The target is a thioredoxin family protein from Methyloversatilis discipulorum, possibly a single domain of it.

Target sequence: MSLTVLCLCAEWCGTCRDFQTSFDEVSARRAADNCRWVDIEVHDELLARLDIEIESLPTLIILDDDGEVRFAGPIAPFLDVAMRLCRTADEGVLLADPDDVLVSRAPALVSALTDG

Starting binder, a nanobody: QVQLQESGGGLVQAGESLRLSCAASGGTISDYSMGWFRQAPGKEREFVASILVSGITLYAMDFVKGRFTISRDNSKNTLYLQMNSLKPEDTAVYYCAAAVDGFVFHRPDDYDYWGQGTQVTVSS

Backbone model:
């Protein structure tokens, strides 16, 4: 299974700056996946169009290759937390709550980021 | 140290619903990751659903999708599992569990405190 893993963050967020090295390591260890750092200020117009409000950073979004959202929400900013989420998503055990607003919007966000 | 007590199990017919409760004492459930697990005779304990400290809810995808809902009521210090459209294969002892680590998911070994379990039996 090839995952899409988005880390939503901002340059003004100190926790995000500290976590970036960890997310780079996730990307390196998961080279077959599509891991992407998403600056919420750079993409503010897109997020607004999709009615996505990010209230806590970092926020991780994980989709499988069928477009099912395996996780979406704020995380503790540690490498082992992110790696646990990715491993759990690979196992196909977790499904995020489809009634969650971020979960419902995540596929459209990924599509927009991929297509440009 | 939190103590957990499940209730609400029983015998039901296939297609019916049950709501399980897990009352907590000695700790506040909103400080923990909480989970529901089940164990059928001769099988390993398996993940059903979890709710993180943040309120994010996660479900076992392959066998409970859309039929089960985890929730908590912090004012009653109680975790719930709403089980709809029950099938005979849902027959098991259901356990609630709590983890000090607010970010744990499906692995029983990550949970620190366990209830004694409540039996759910679904007849055809």
């Amino acid at each position: 299974m090839s995952l899409t893993v988005l880390c939503l963050c901002a340059e003004w967020c100190g926790t995000c700056r500290d976590f970036q090295t960890s997310f780079d390591e996730v990307s390196a260890r998961r080279a077959a996946d599509n891991c992407r750092w998403v600056d919420i200020e750079v993409h503010d117009e897109l997020l607004a169009r999709l009615d996505i409000e990010i209230e806590s950073l970092p926020t991780l979004i994980i989709l499988d290759d069928d477009g099912e959202v395996r996780f979406a929400g704020p995380i503790a900013p540690f490498l082992d937390v992110a790696m646990r989420l990715c491993r759990t998503a690979d196992e196909g055990v977790l499904l995020a709550d489809p009634d969650d607003v971020l979960v419902s919007r995540a596929p459209a966000l990924v599509s927009a980021l991929t297509d440009g | 140290q939190v103590q957990l007590q499940e209730s609400g199990g029983g015998l039901v017919q296939a297609g019916e619903s049950l709501r399980l409760s897990c009352a907590a004492s000695g700790g506040t459930i909103s400080d923990y990751s909480m989970g529901w697990f089940r164990q059928a005779p001769g099988k390993e304990r398996e993940f059903v659903a979890s709710i993180l400290v943040s309120g994010i809810t996660l479900y076992a995808m392959d066998f409970v999708k859309g039929r089960f809902t985890i929730s908590r009521d912090n004012s009653k210090n109680t975790l719930y599992l709403q089980m709809n459209s029950l099938k005979p294969e849902d027959t098991a002892v259901y356990y609630c569990a709590a983890a000090v680590d607010g970010f744990v998911f499906h692995r029983p070994d990550d949970y620190d405190y366990w209830g004694q379990g409540t039996q759910v039996t679904v007849s055809s």

The target's site spans strand residues R70 to P74 and L94 to A96, helix residues V81, R84, L85, T88 and E91, and neighboring loops. The nanobody meets it with CDR2, CDR3 and some framework. Numbering is sequential along each chain, without an antibody scheme.

Nothing here was measured: structures and outcomes alike are computed. Each mutant is made from, and compared with, the best design so far, called the incumbent.

## Mutant 1

What does D to E at position 101, in CDR3, do?

Result: It is predicted to impair binding. D101 forms a salt bridge with target R84. The longer glutamate may misplace that charge, but the mutant cannot be positioned reliably enough to tell.

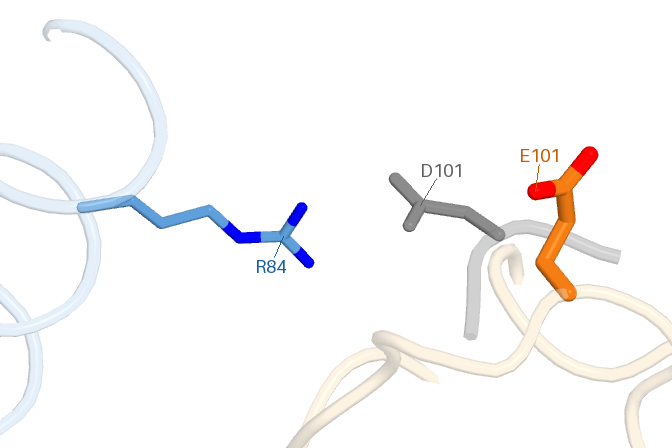
D to E at position 101 near target R84, with the old side chain gray, the new one orange and target residues blue. Throughout, dashed lines are the polar contacts of just the one model drawn; the text goes by what most predictions agree on, which may be fewer bonds.

## Mutant 2

How does I to V at position 56, in CDR2, fare?

Result: A large predicted gain makes this the incumbent. Both residues lie against target F71 and G73, and some packing elsewhere is lost. The smaller valine may fit more comfortably, though the contacts do not explain the gain.

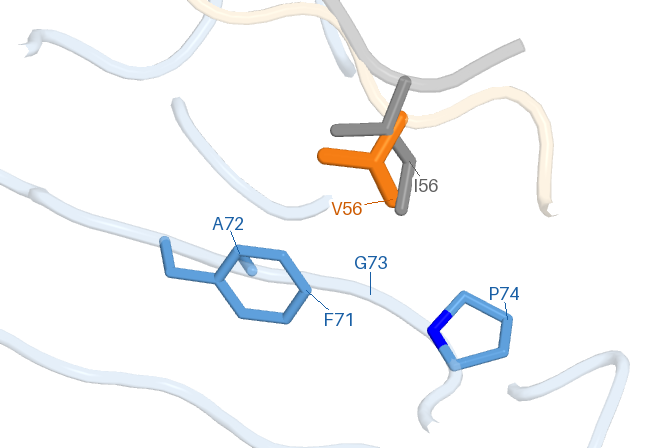
I to V at position 56, with target F71 and G73.

## Mutant 3

What follows from F to L at position 103 with R to K at position 107, both in CDR3?

Result: The pair is predicted to weaken binding. L103 loses the ring's contacts with target I75 and A76, while K107 gains a salt bridge to target E91. Their effects cannot be separated here.

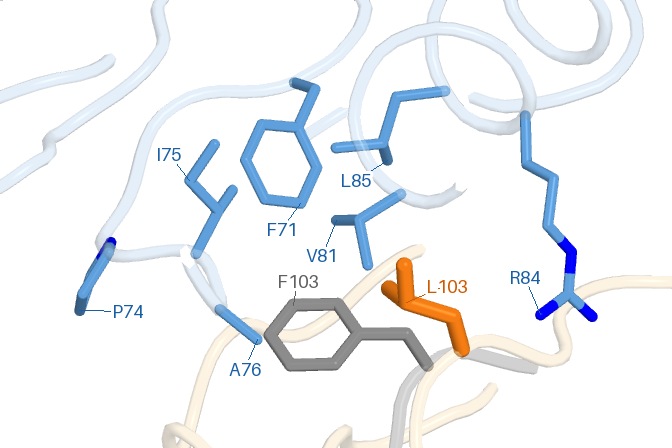
F to L at position 103, with target I75, A76 and V81.

## Mutant 4

What about F to W at position 105, in CDR3?

Result: The predicted loss is large. F105 nestles among target R84, L85, T88 and L94. Tryptophan may be too bulky there, although the mutant's placement is too uncertain to show it.

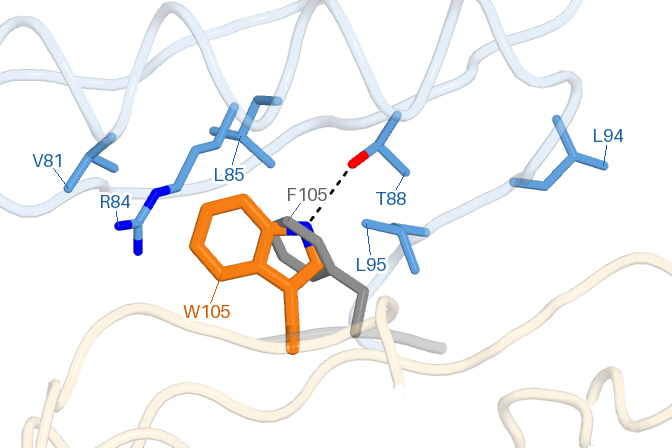
F to W at position 105, with target R84, L85, T88 and L94.

## Mutant 5

And F to V at position 105?

Result: This is predicted to be deleterious. Of the ring's target partners, valine keeps only L94, suggesting it is too short for the space.

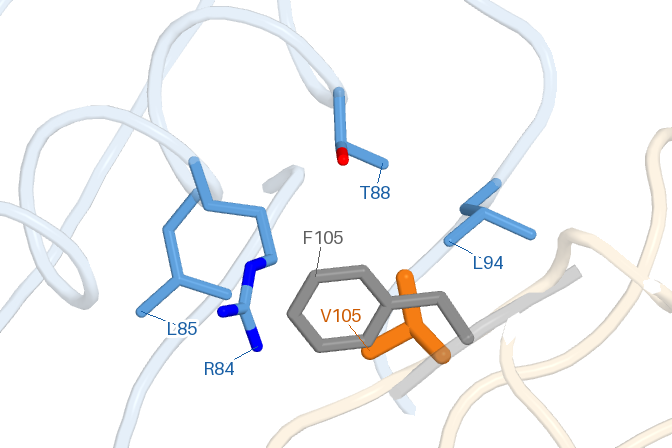
F to V at position 105, with target T88 and L94.

## Mutant 6

What does S to T at position 54, in CDR2, do?

Result: It is predicted to strengthen binding greatly and becomes the incumbent. Serine only grazes target P74. Threonine hydrogen-bonds to that residue's backbone and presses against target P74 and I75, its extra methyl probably improving the fit.

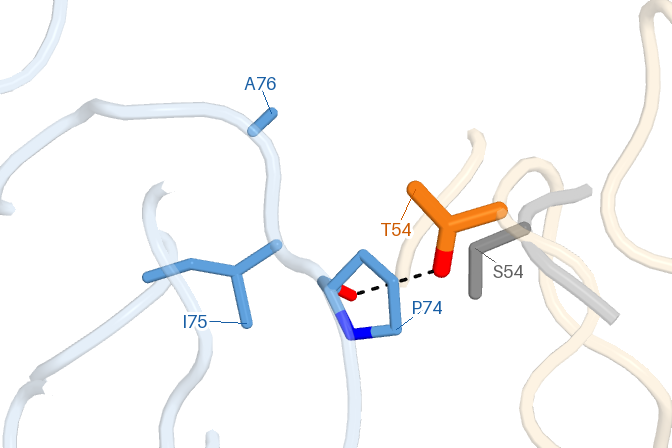
S to T at position 54, with target P74 and I75.

## Mutant 7

How does V to F at position 56 fare?

Result: It is predicted to impair binding severely. The ring leaves target G73 for A72, A96 and V103, and binder T54 loses its hydrogen bond. The bulk seems to push CDR2 out of place.

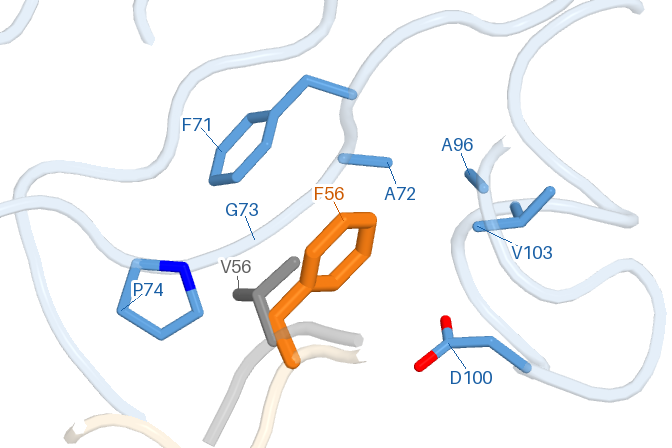
V to F at position 56, with target F71, A72, G73 and A96.

## Mutant 8

What does F to L at position 103 do alone?

Result: It brings a large predicted loss. Leucine keeps the backbone hydrogen bond to target R84 and touches target V81 and L85, but abandons I75 and A76. Reaching that target loop apparently takes a ring's length.

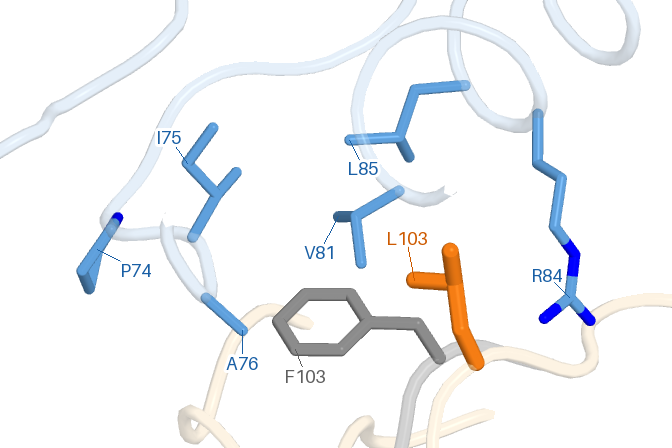
F to L at position 103, with target I75, A76, V81 and L85.

## Mutant 9

What about F to I at position 105?

Result: It is predicted to be neutral, so the incumbent stays. Isoleucine gives up target R84 and L85 but holds both T88 and L94, which may be enough without a ring.

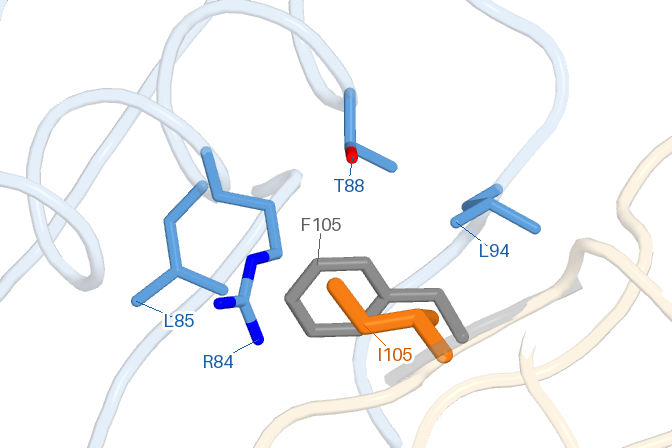
F to I at position 105, with target T88 and L94.

## Mutant 10

What follows from G to L at position 102, in CDR3, with F to L at position 103?

Result: Together they are predicted to weaken binding. L102 reaches target F78, which glycine did not, but L103 again misses target I75 and A76. Binder D101 loses its salt bridge, and binder R107 approaches the like charge of target R84.

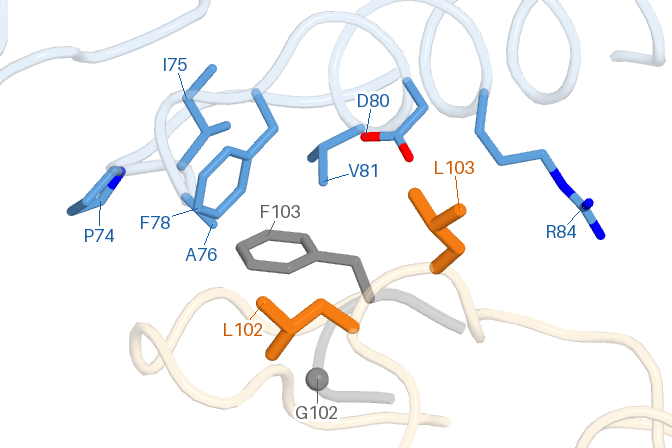
G to L at position 102 and F to L at position 103, with target F78, V81 and R84.

## Mutant 11

How does T to I at position 57, in CDR2, fare alongside F to L at position 103?

Result: The combination is a predicted loss. Threonine merely brushes target D97, whereas I57 rests against it and forms a backbone hydrogen bond with it. L103 again lets go of target I75 and A76, probably outweighing any benefit.

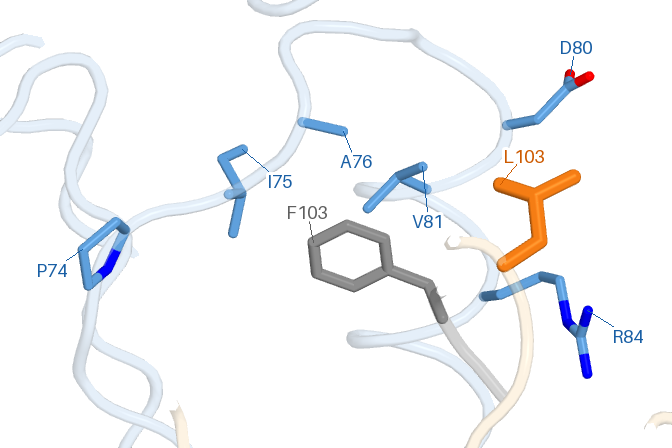
F to L at position 103, with target I75, A76 and V81.

## Mutant 12

What about T to I at position 57 with F to I at position 105?

Result: The pair is predicted to improve binding, and both mutations enter the incumbent. I57 again pairs with the backbone of target D97, while I105 holds target T88 and L94. Since I105 alone was neutral, I57 likely supplies the gain, perhaps by extending the strand-like pairing that binder Y59 and M61 make with target L95 and V93.

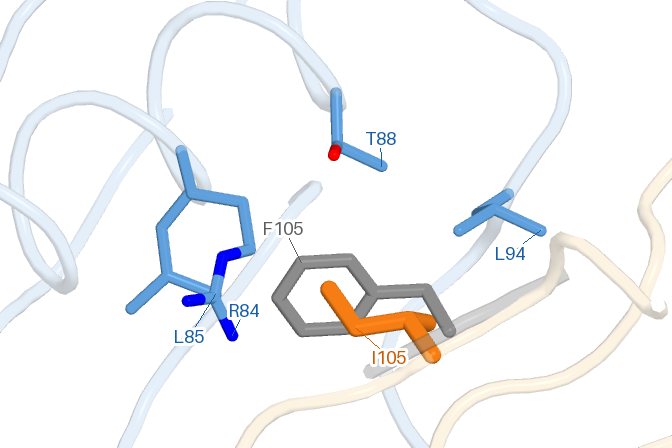
F to I at position 105, with target T88 and L94.

## Mutant 13

What does I to E at position 105 do?

Result: It is predicted to be deleterious. Glutamate trades target T88 and L94 for a salt bridge with target R84, which binder D101 loses. Charge seems a poor substitute for nonpolar packing here.

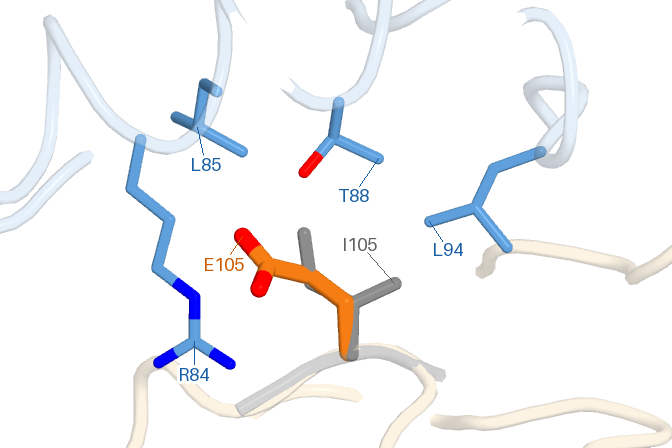
I to E at position 105, with target R84, T88 and L94.

## Mutant 14

How does L to M at position 58, in CDR2, fare?

Result: Predicted binding is about unchanged, and leucine stays. Methionine, similarly nonpolar, keeps target A96 but loses F71, apparently at little cost.

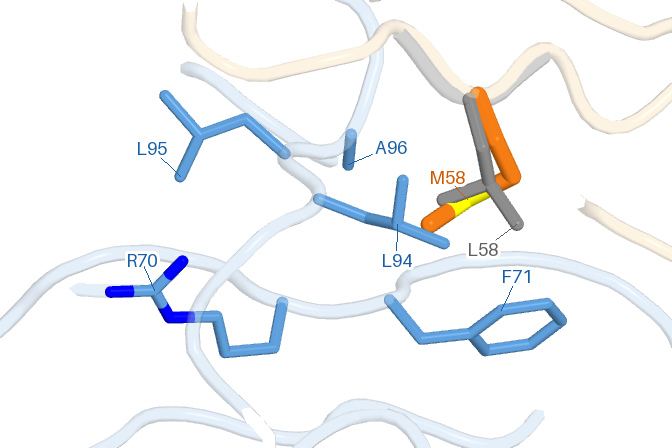
L to M at position 58, with target F71 and A96.

## Mutant 15

What follows from T to E at position 54 with H to K at position 106, in CDR3?

Result: A large loss is predicted. The mutations remove side chains that hydrogen-bond to target P74 and E91, respectively. With no trustworthy model of the complex, neither can be singled out.

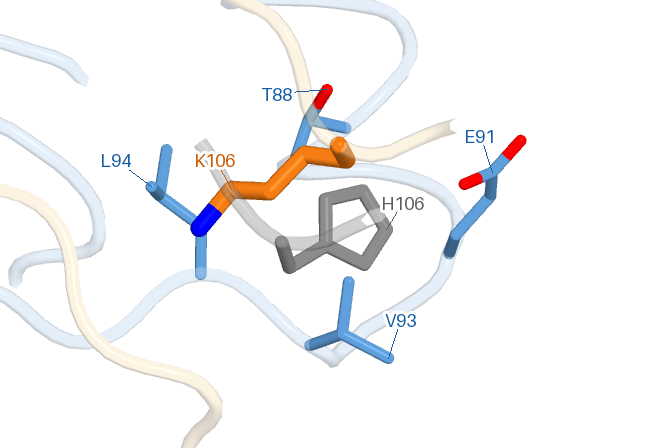
H to K at position 106, with target E91 and L94.

## Mutant 16

What about I to R at position 57?

Result: It is predicted to impair binding. Arginine keeps the backbone bond and packing with target D97 and adds a salt bridge, so the contacts do not explain the loss. Isoleucine may better support an extended backbone.

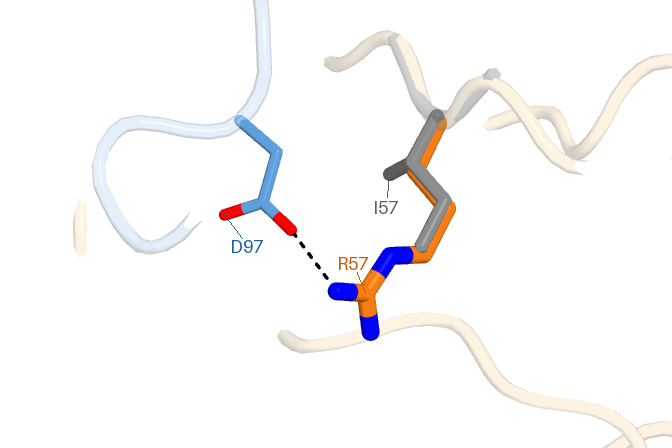
I to R at position 57, with target D97.

## Mutant 17

How does Y to T at position 59, in CDR2, fare with F to Y at position 103?

Result: They are predicted to weaken binding sharply. T59 keeps the backbone bond to target L95 but loses tyrosine's contact with target D97, and binder L52 and L58 leave target F71. Y103 retains the ring's contacts and adds a hydrogen bond to the backbone of target A76. Either mutation could be responsible.

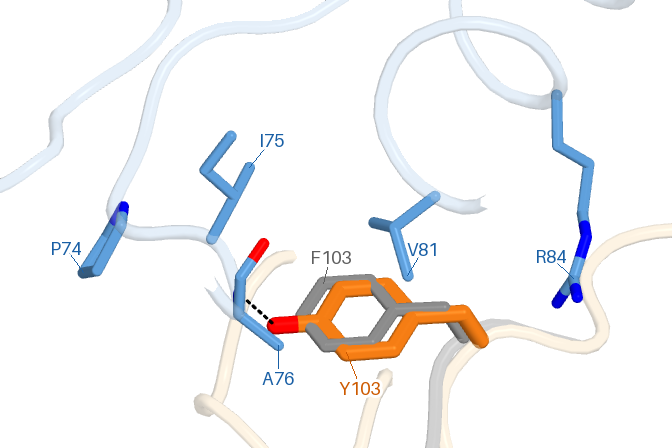
F to Y at position 103, with target I75, A76 and V81.

## Mutant 18

What about T to S at position 54 with F to Y at position 103?

Result: This is a predicted loss. S54 still hydrogen-bonds to target P74 but no longer touches target I75, consistent with the methyl mattering. Y103 adds hydrogen bonds to the backbone of target P74 and A76, but its own effect remains unresolved.

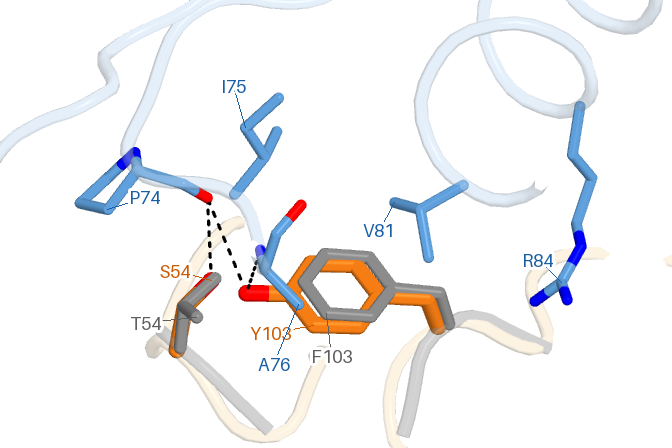
T to S at position 54 and F to Y at position 103, with target P74, I75 and A76.

## The final design

Mutant 12 is the best overall, with a confidently modelled interface and a large predicted gain over the start. It carries S to T at position 54, I to V at position 56, T to I at position 57 and F to I at position 105.

Final sequence: QVQLQESGGGLVQAGESLRLSCAASGGTISDYSMGWFRQAPGKEREFVASILVTGVILYAMDFVKGRFTISRDNSKNTLYLQMNSLKPEDTAVYYCAAAVDGFVIHRPDDYDYWGQGTQVTVSS

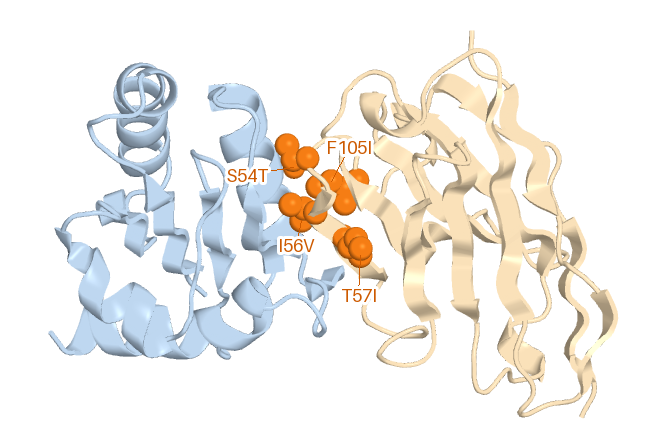
The final complex, with the target pale blue, the binder pale orange and side chains that differ from the start as orange spheres.

In CDR2, the predictions favor compact, branched side chains: threonine at 54 against target P74 and I75, valine at 56 over target F71 and G73, and isoleucine at 57 beside target D97. Binder positions 57, 59 and 61 pair with the target's backbone, while 58 accepts leucine or methionine.

In CDR3, they favor aspartate at 101 for target R84, phenylalanine at 103 spanning target I75, A76 and V81, and isoleucine or phenylalanine at 105 covering target T88 and L94. Binder H106 hydrogen-bonds to target E91, though its contribution is not isolated.

The predictions argue against phenylalanine at 56, arginine at 57, glutamate at 101, leucine at 103, and tryptophan, valine or glutamate at 105. On this surface they reward close nonpolar fit and backbone hydrogen bonds over new salt bridges.